Engineer: The target is a DUF5659 domain-containing protein from Planctomycetaceae.

Target sequence: MSRSVNVVAMVKDGERFVFLFDAESAPQLLQTFGHYAADPELNFTWYDAAVLSQRVRQLQAEAKETTTKFRRSA

Starting nanobody, numbered sequentially: QVKLEESGGGLVQAGGSLRLSCAASGRTSSINAMGWFRQTPGKERELVAAIYFEDDITHYADSVKGRFTISRDNAKSTVYLQMNSLKPEDTAVYYCAAIVLAIEREYWGPGTQVTVSS

Analyst: All structures and effects on binding here are computed predictions, not measurements.

Engineer: The first trial is L101→S in the binder's CDR3, where leucine rests against target Y47, A50, V51 and Q54. How does affinity compare?

Analyst: Predicted affinity is far lower, and no reliable pose emerges. Small, polar serine probably leaves this largely hydrophobic patch uncovered.

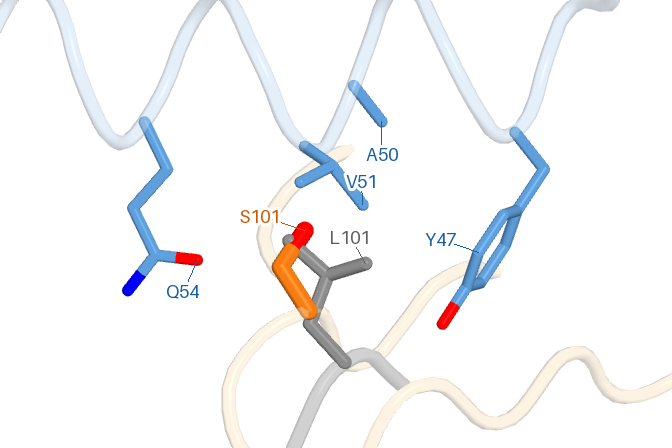
L101→S near target Y47, A50, V51 and Q54, with the old side chain gray, the new one orange and target residues blue. Throughout, dashed lines are the polar contacts of just the one model drawn; the text follows the consensus of the predictions, so the two can differ.

Engineer: Binder E54, in CDR2, lies against target R57. Is E54→S an upgrade or a downgrade?

Analyst: Neither, by prediction, so the baseline stays. Serine still touches R57 and adds a backbone hydrogen bond to it, while binder H59 gains one to target H35's backbone. The negative charge seems dispensable.

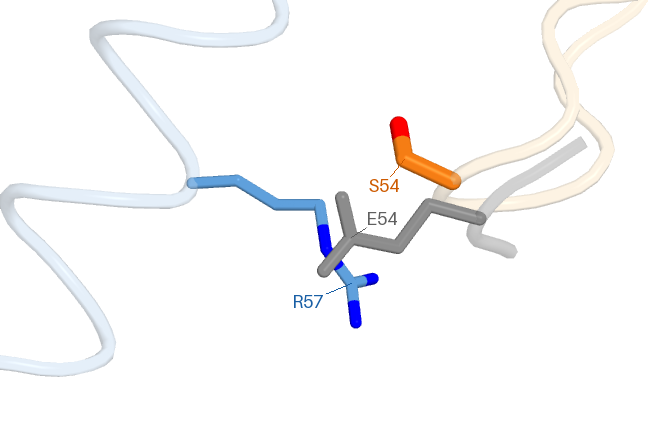
E54→S beside target R57.

Engineer: Back at binder L101, on the target's Y47 and V51 patch, does L101→Y improve affinity?

Analyst: No, predicted affinity is much poorer, with no dependable pose. Tyrosine may be too bulky. Taken with serine, this suggests a need for a medium-sized hydrophobic side chain.

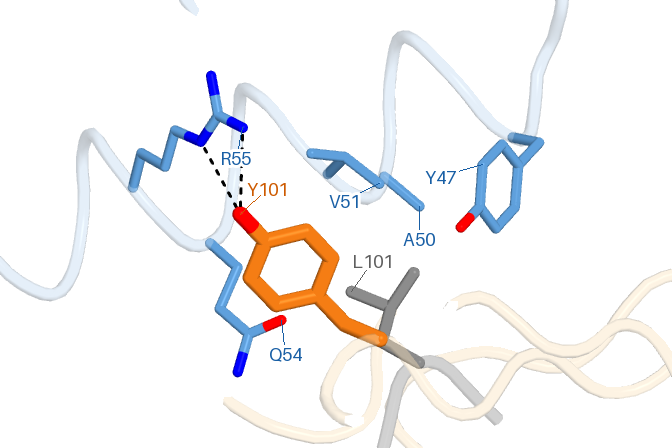
L101→Y near target Y47, A50, V51, Q54 and R55.

Engineer: Binder A33, in CDR1, only grazes target W46. What would A33→L do?

Analyst: Predicted affinity is roughly unchanged, so alanine stays. Leucine reaches target W46 and A50, and binder Y52 hydrogen-bonds to target S53. However, binder I57 leaves target L30 and binder E106 leaves target Y47, so gains and losses may cancel.

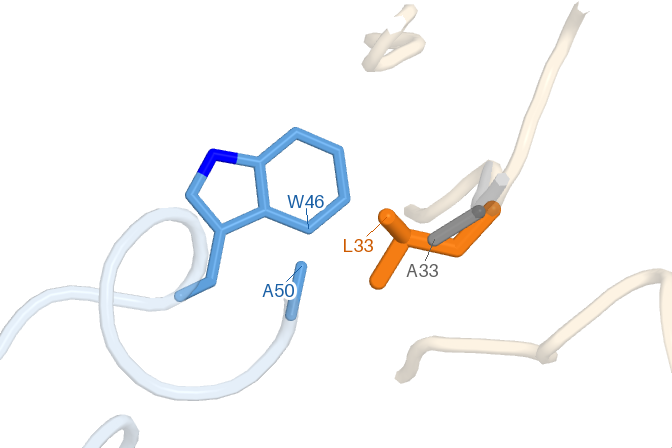
A33→L beside target W46 and A50.

Engineer: Binder I57, in CDR2, touches target L30. Is I57→L a step up or down?

Analyst: A predicted step up, and it becomes the baseline. Leucine keeps L30 and adds target Q31. Branching farther from the backbone may suit this helix surface better.

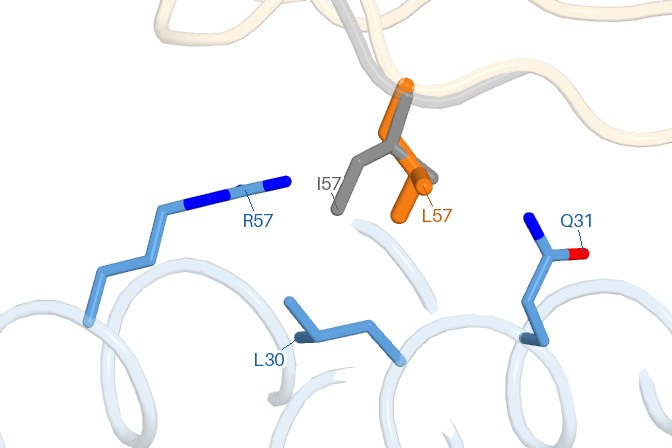
I57→L near target L30, Q31 and R57.

Engineer: Binder Y52 touches target A50, and binder I99 covers target W46, Y47 and A50. Do Y52→F and I99→E together bind better?

Analyst: No, predicted binding is far weaker, with no trustworthy pose. Burying a charge against two aromatic rings is the likelier cause, though neither mutation is tested alone.

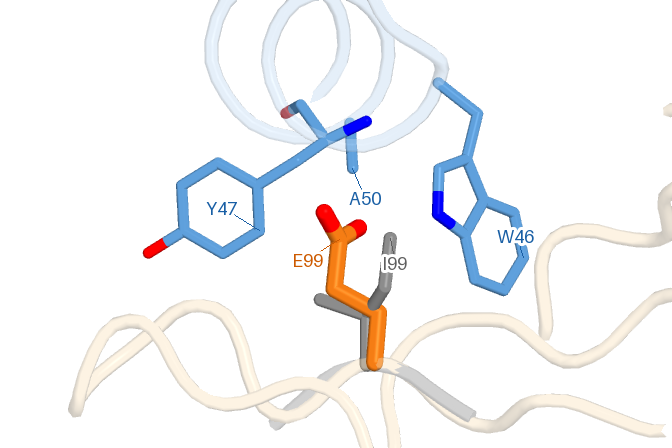
I99→E near target W46, Y47 and A50, with the variant laid onto the earlier design's pose.

Engineer: Binder D55 forms a salt bridge with target R57. How does D55→A compare?

Analyst: Predicted affinity is comparable, and the baseline holds. A backbone hydrogen bond to R57 replaces the bridge, and several packing contacts shift. The charge pair apparently adds little, as is common near solvent.

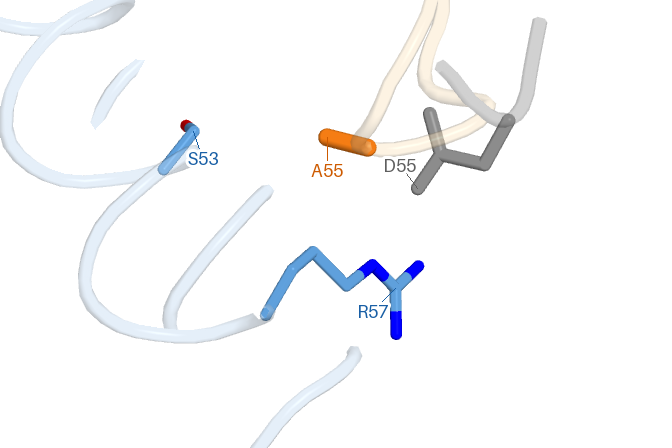
D55→A near target S53 and R57, with the old binder laid onto the new pose.

Engineer: Binder A50 sits against target W46, and binder Y52 against target A50. Is A50→P with Y52→M an upgrade or a downgrade?

Analyst: A predicted upgrade, and both carry forward. Proline only brushes W46, while methionine covers target A49 and A50. Its flexible chain may fit over those alanines, or proline may stiffen CDR2, but their effects can't be separated.

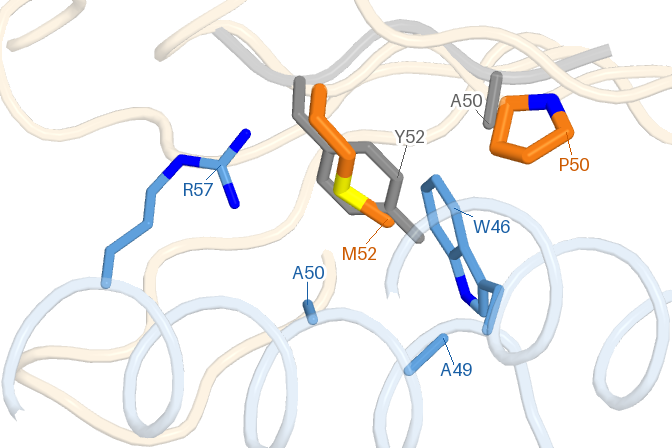
Y52→M and A50→P near target W46, A49, A50 and R57.

Engineer: Binder A33 still makes only slight contact with target W46. Does A33→G raise affinity?

Analyst: No, predicted affinity falls sharply, and the pose is uncertain. So slight a contact hardly explains that. Since leucine is tolerated earlier, glycine may be making CDR1 too flexible.

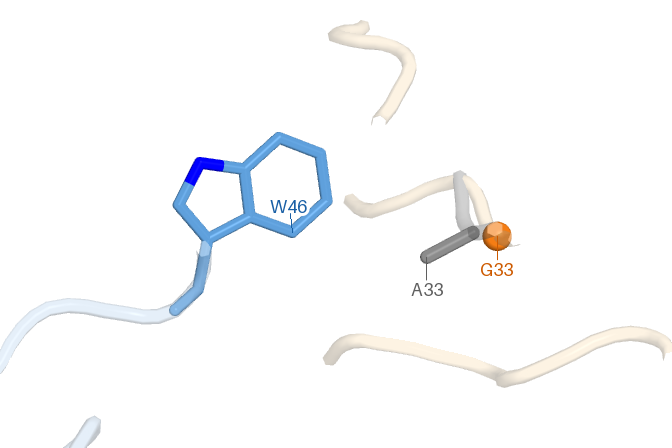
A33→G near target W46, with the variant laid onto the earlier design's pose.

Engineer: Binder L57 lies on target L30 and Q31. Where would L57→F leave affinity?

Analyst: Lower, by prediction, so leucine stays. Phenylalanine touches the same two residues, but binder M52 loses target A49. In these surroundings the ring may displace neighboring packing.

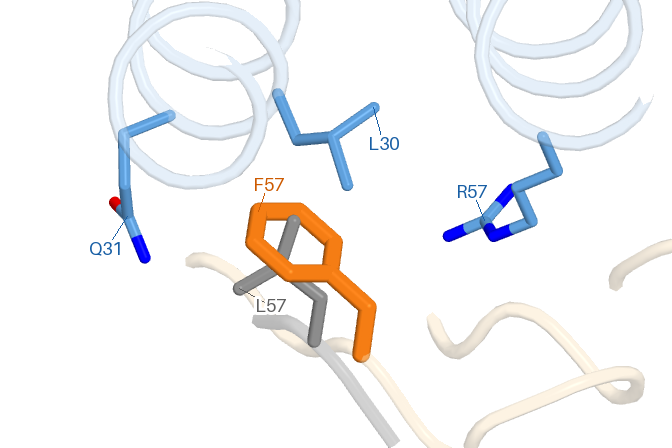
L57→F near target L30, Q31 and R57.

Engineer: Binder G35 makes marginal contact with target W46. Is G35→Q a gain or a loss?

Analyst: A large predicted loss, with no convincing pose. Glycine probably leaves room for the tryptophan, which a long, polar side chain would crowd.

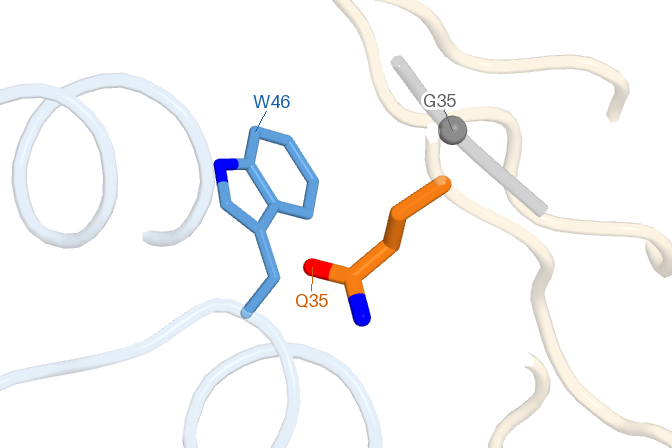
G35→Q beside target W46.

Engineer: Binder M52 covers target A49 and A50, binder D55 pairs with target R57, and binder I99 touches target W46, Y47 and A50. Do M52→Y, D55→A and I99→L together improve affinity?

Analyst: Yes, predicted affinity improves, and all three enter the baseline. Y52 covers target W46, A49 and A50. A55 touches target S53 and makes a backbone hydrogen bond to R57, while L99 keeps W46 and Y47.

Binder P50 also settles against W46, and binder E54 trades its own salt bridge with R57 for a hydrogen bond to target Q54. Closer packing around W46 may explain the gain, but no single mutation can take the credit.

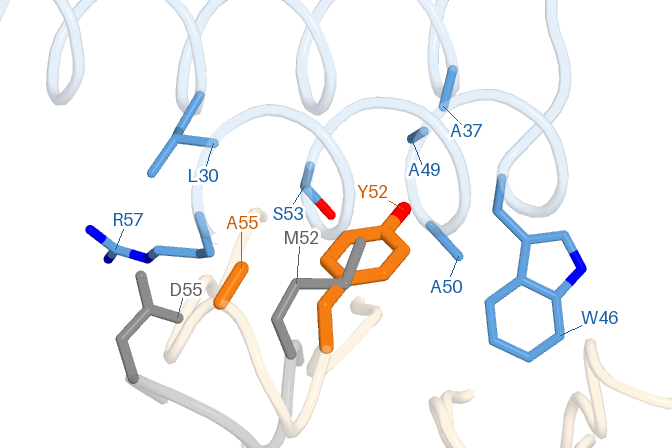
M52→Y and D55→A near target L30, A37, W46, A49, A50, S53 and R57.

Engineer: Binder L101 now touches target Y47, A50 and V51. How does L101→I compare?

Analyst: About equal in predicted affinity, so leucine remains. Isoleucine keeps A50 and V51 but loses Y47, and binder E106 comes off target W46. Similar size and hydrophobicity seem sufficient, which neither serine nor tyrosine offers.

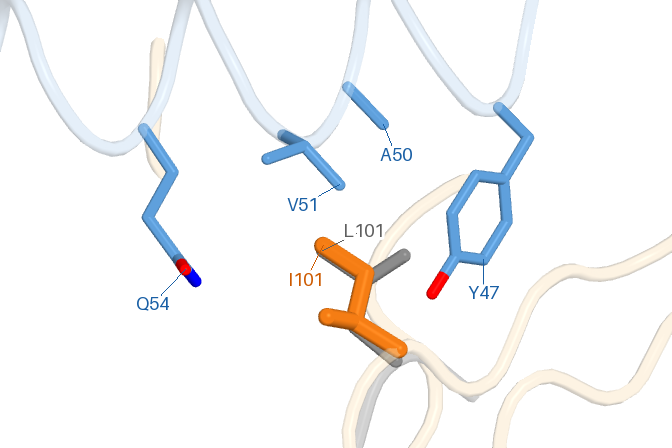
L101→I near target Y47, A50, V51 and Q54.

Engineer: Binder P50 rests on target W46. Is P50→Y an upgrade or a downgrade?

Analyst: A predicted downgrade, so proline stays. Tyrosine reaches target G34 and A37 as well as W46, but binder Y52 loses W46 and A49, and binder E54 loses its hydrogen bond to target Q54. The added bulk seems to push its neighbors out of place.

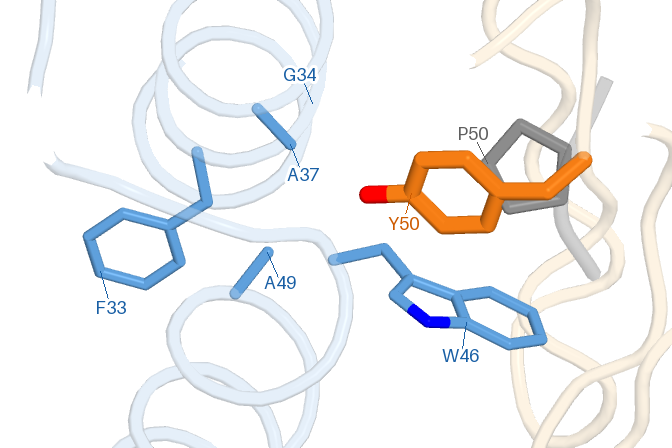
P50→Y near target F33, G34, A37, W46 and A49.

Engineer: Binder L57 still contacts target L30 and Q31. Does L57→F give better affinity on the current baseline?

Analyst: Yes, predicted affinity is better, and phenylalanine carries forward. The ring now spans target L30 and S53 instead of L30 and Q31. The same mutation loses ground earlier, so the intervening changes at binder 52, 55 and 99 presumably allow this placement.

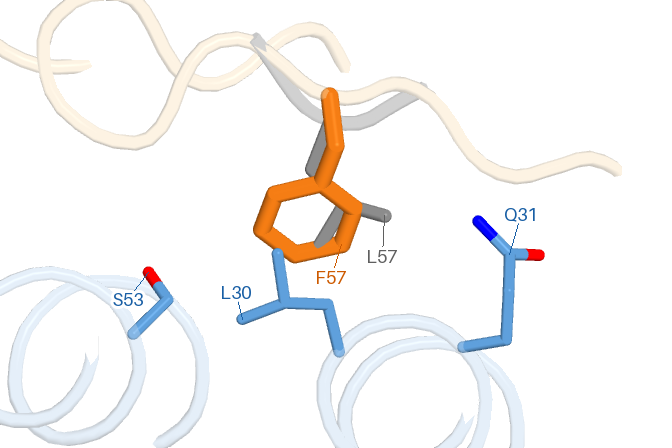
L57→F near target L30, Q31 and S53.

Engineer: With binder F57 between target L30 and S53, what does F57→I do?

Analyst: Predicted affinity is far lower, so phenylalanine stays. Isoleucine touches L30 and Q31 but misses S53. Binder A55 shifts from S53 to L30, and binder T58 loses its backbone hydrogen bond to Q31. The ring may be holding this stretch of CDR2 in position.

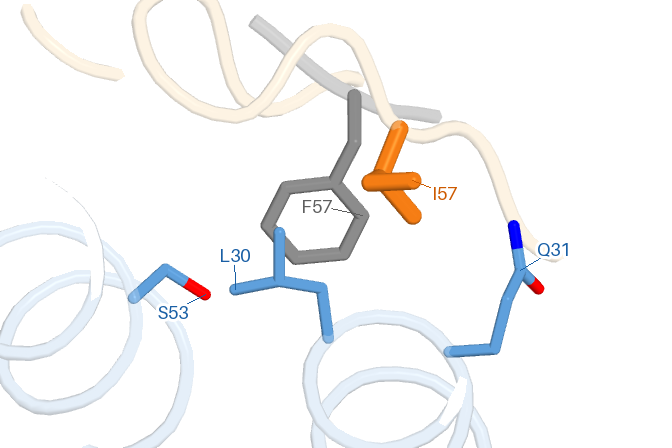
F57→I near target L30, Q31 and S53.

Engineer: Which design is best overall?

Analyst: The one carrying A50→P, D55→A, I57→F and I99→L, with tyrosine restored at 52. It is predicted to bind far better than the starting nanobody, with a confidently modelled interface.

Final sequence: QVKLEESGGGLVQAGGSLRLSCAASGRTSSINAMGWFRQTPGKERELVAPIYFEADFTHYADSVKGRFTISRDNAKSTVYLQMNSLKPEDTAVYYCAALVLAIEREYWGPGTQVTVSS

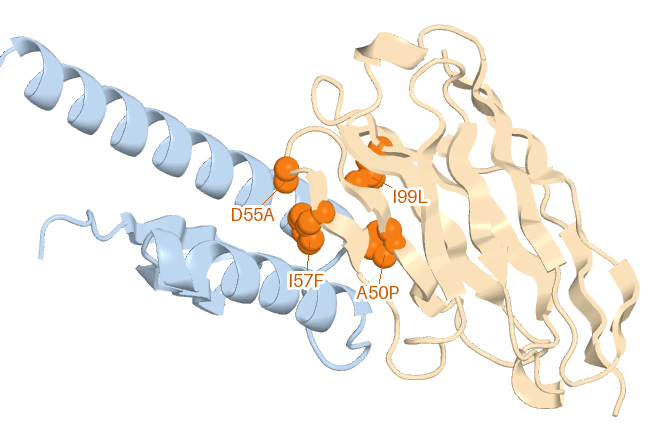
The whole final complex, with the target pale blue, the binder pale orange and side chains that differ from the start as orange spheres.

Engineer: What does this target want from a binder?

Analyst: The predictions favor close, hydrophobic coverage of its helices. Target W46 is central, surrounded by binder A33, F37, P50, A97, L99 and E106. Keep glycine at binder 35 and a compact residue at 50. Binder 99 suits leucine or isoleucine against target W46 and Y47, and so does 101 against target A50 and V51.

In CDR2, they favor tyrosine or methionine at 52 over target A49 and A50. Phenylalanine at 57 suits target L30 and S53, but only with the later set of neighbors. Binder T58 and H59 add hydrogen bonds involving backbone atoms at target Q31 and H35, while salt bridges to target R57 appear optional.

The predictions argue against serine or tyrosine at binder 101, glycine at 33, glutamine at 35, tyrosine at 50, a return to isoleucine at 57 and, less certainly, a charge at 99.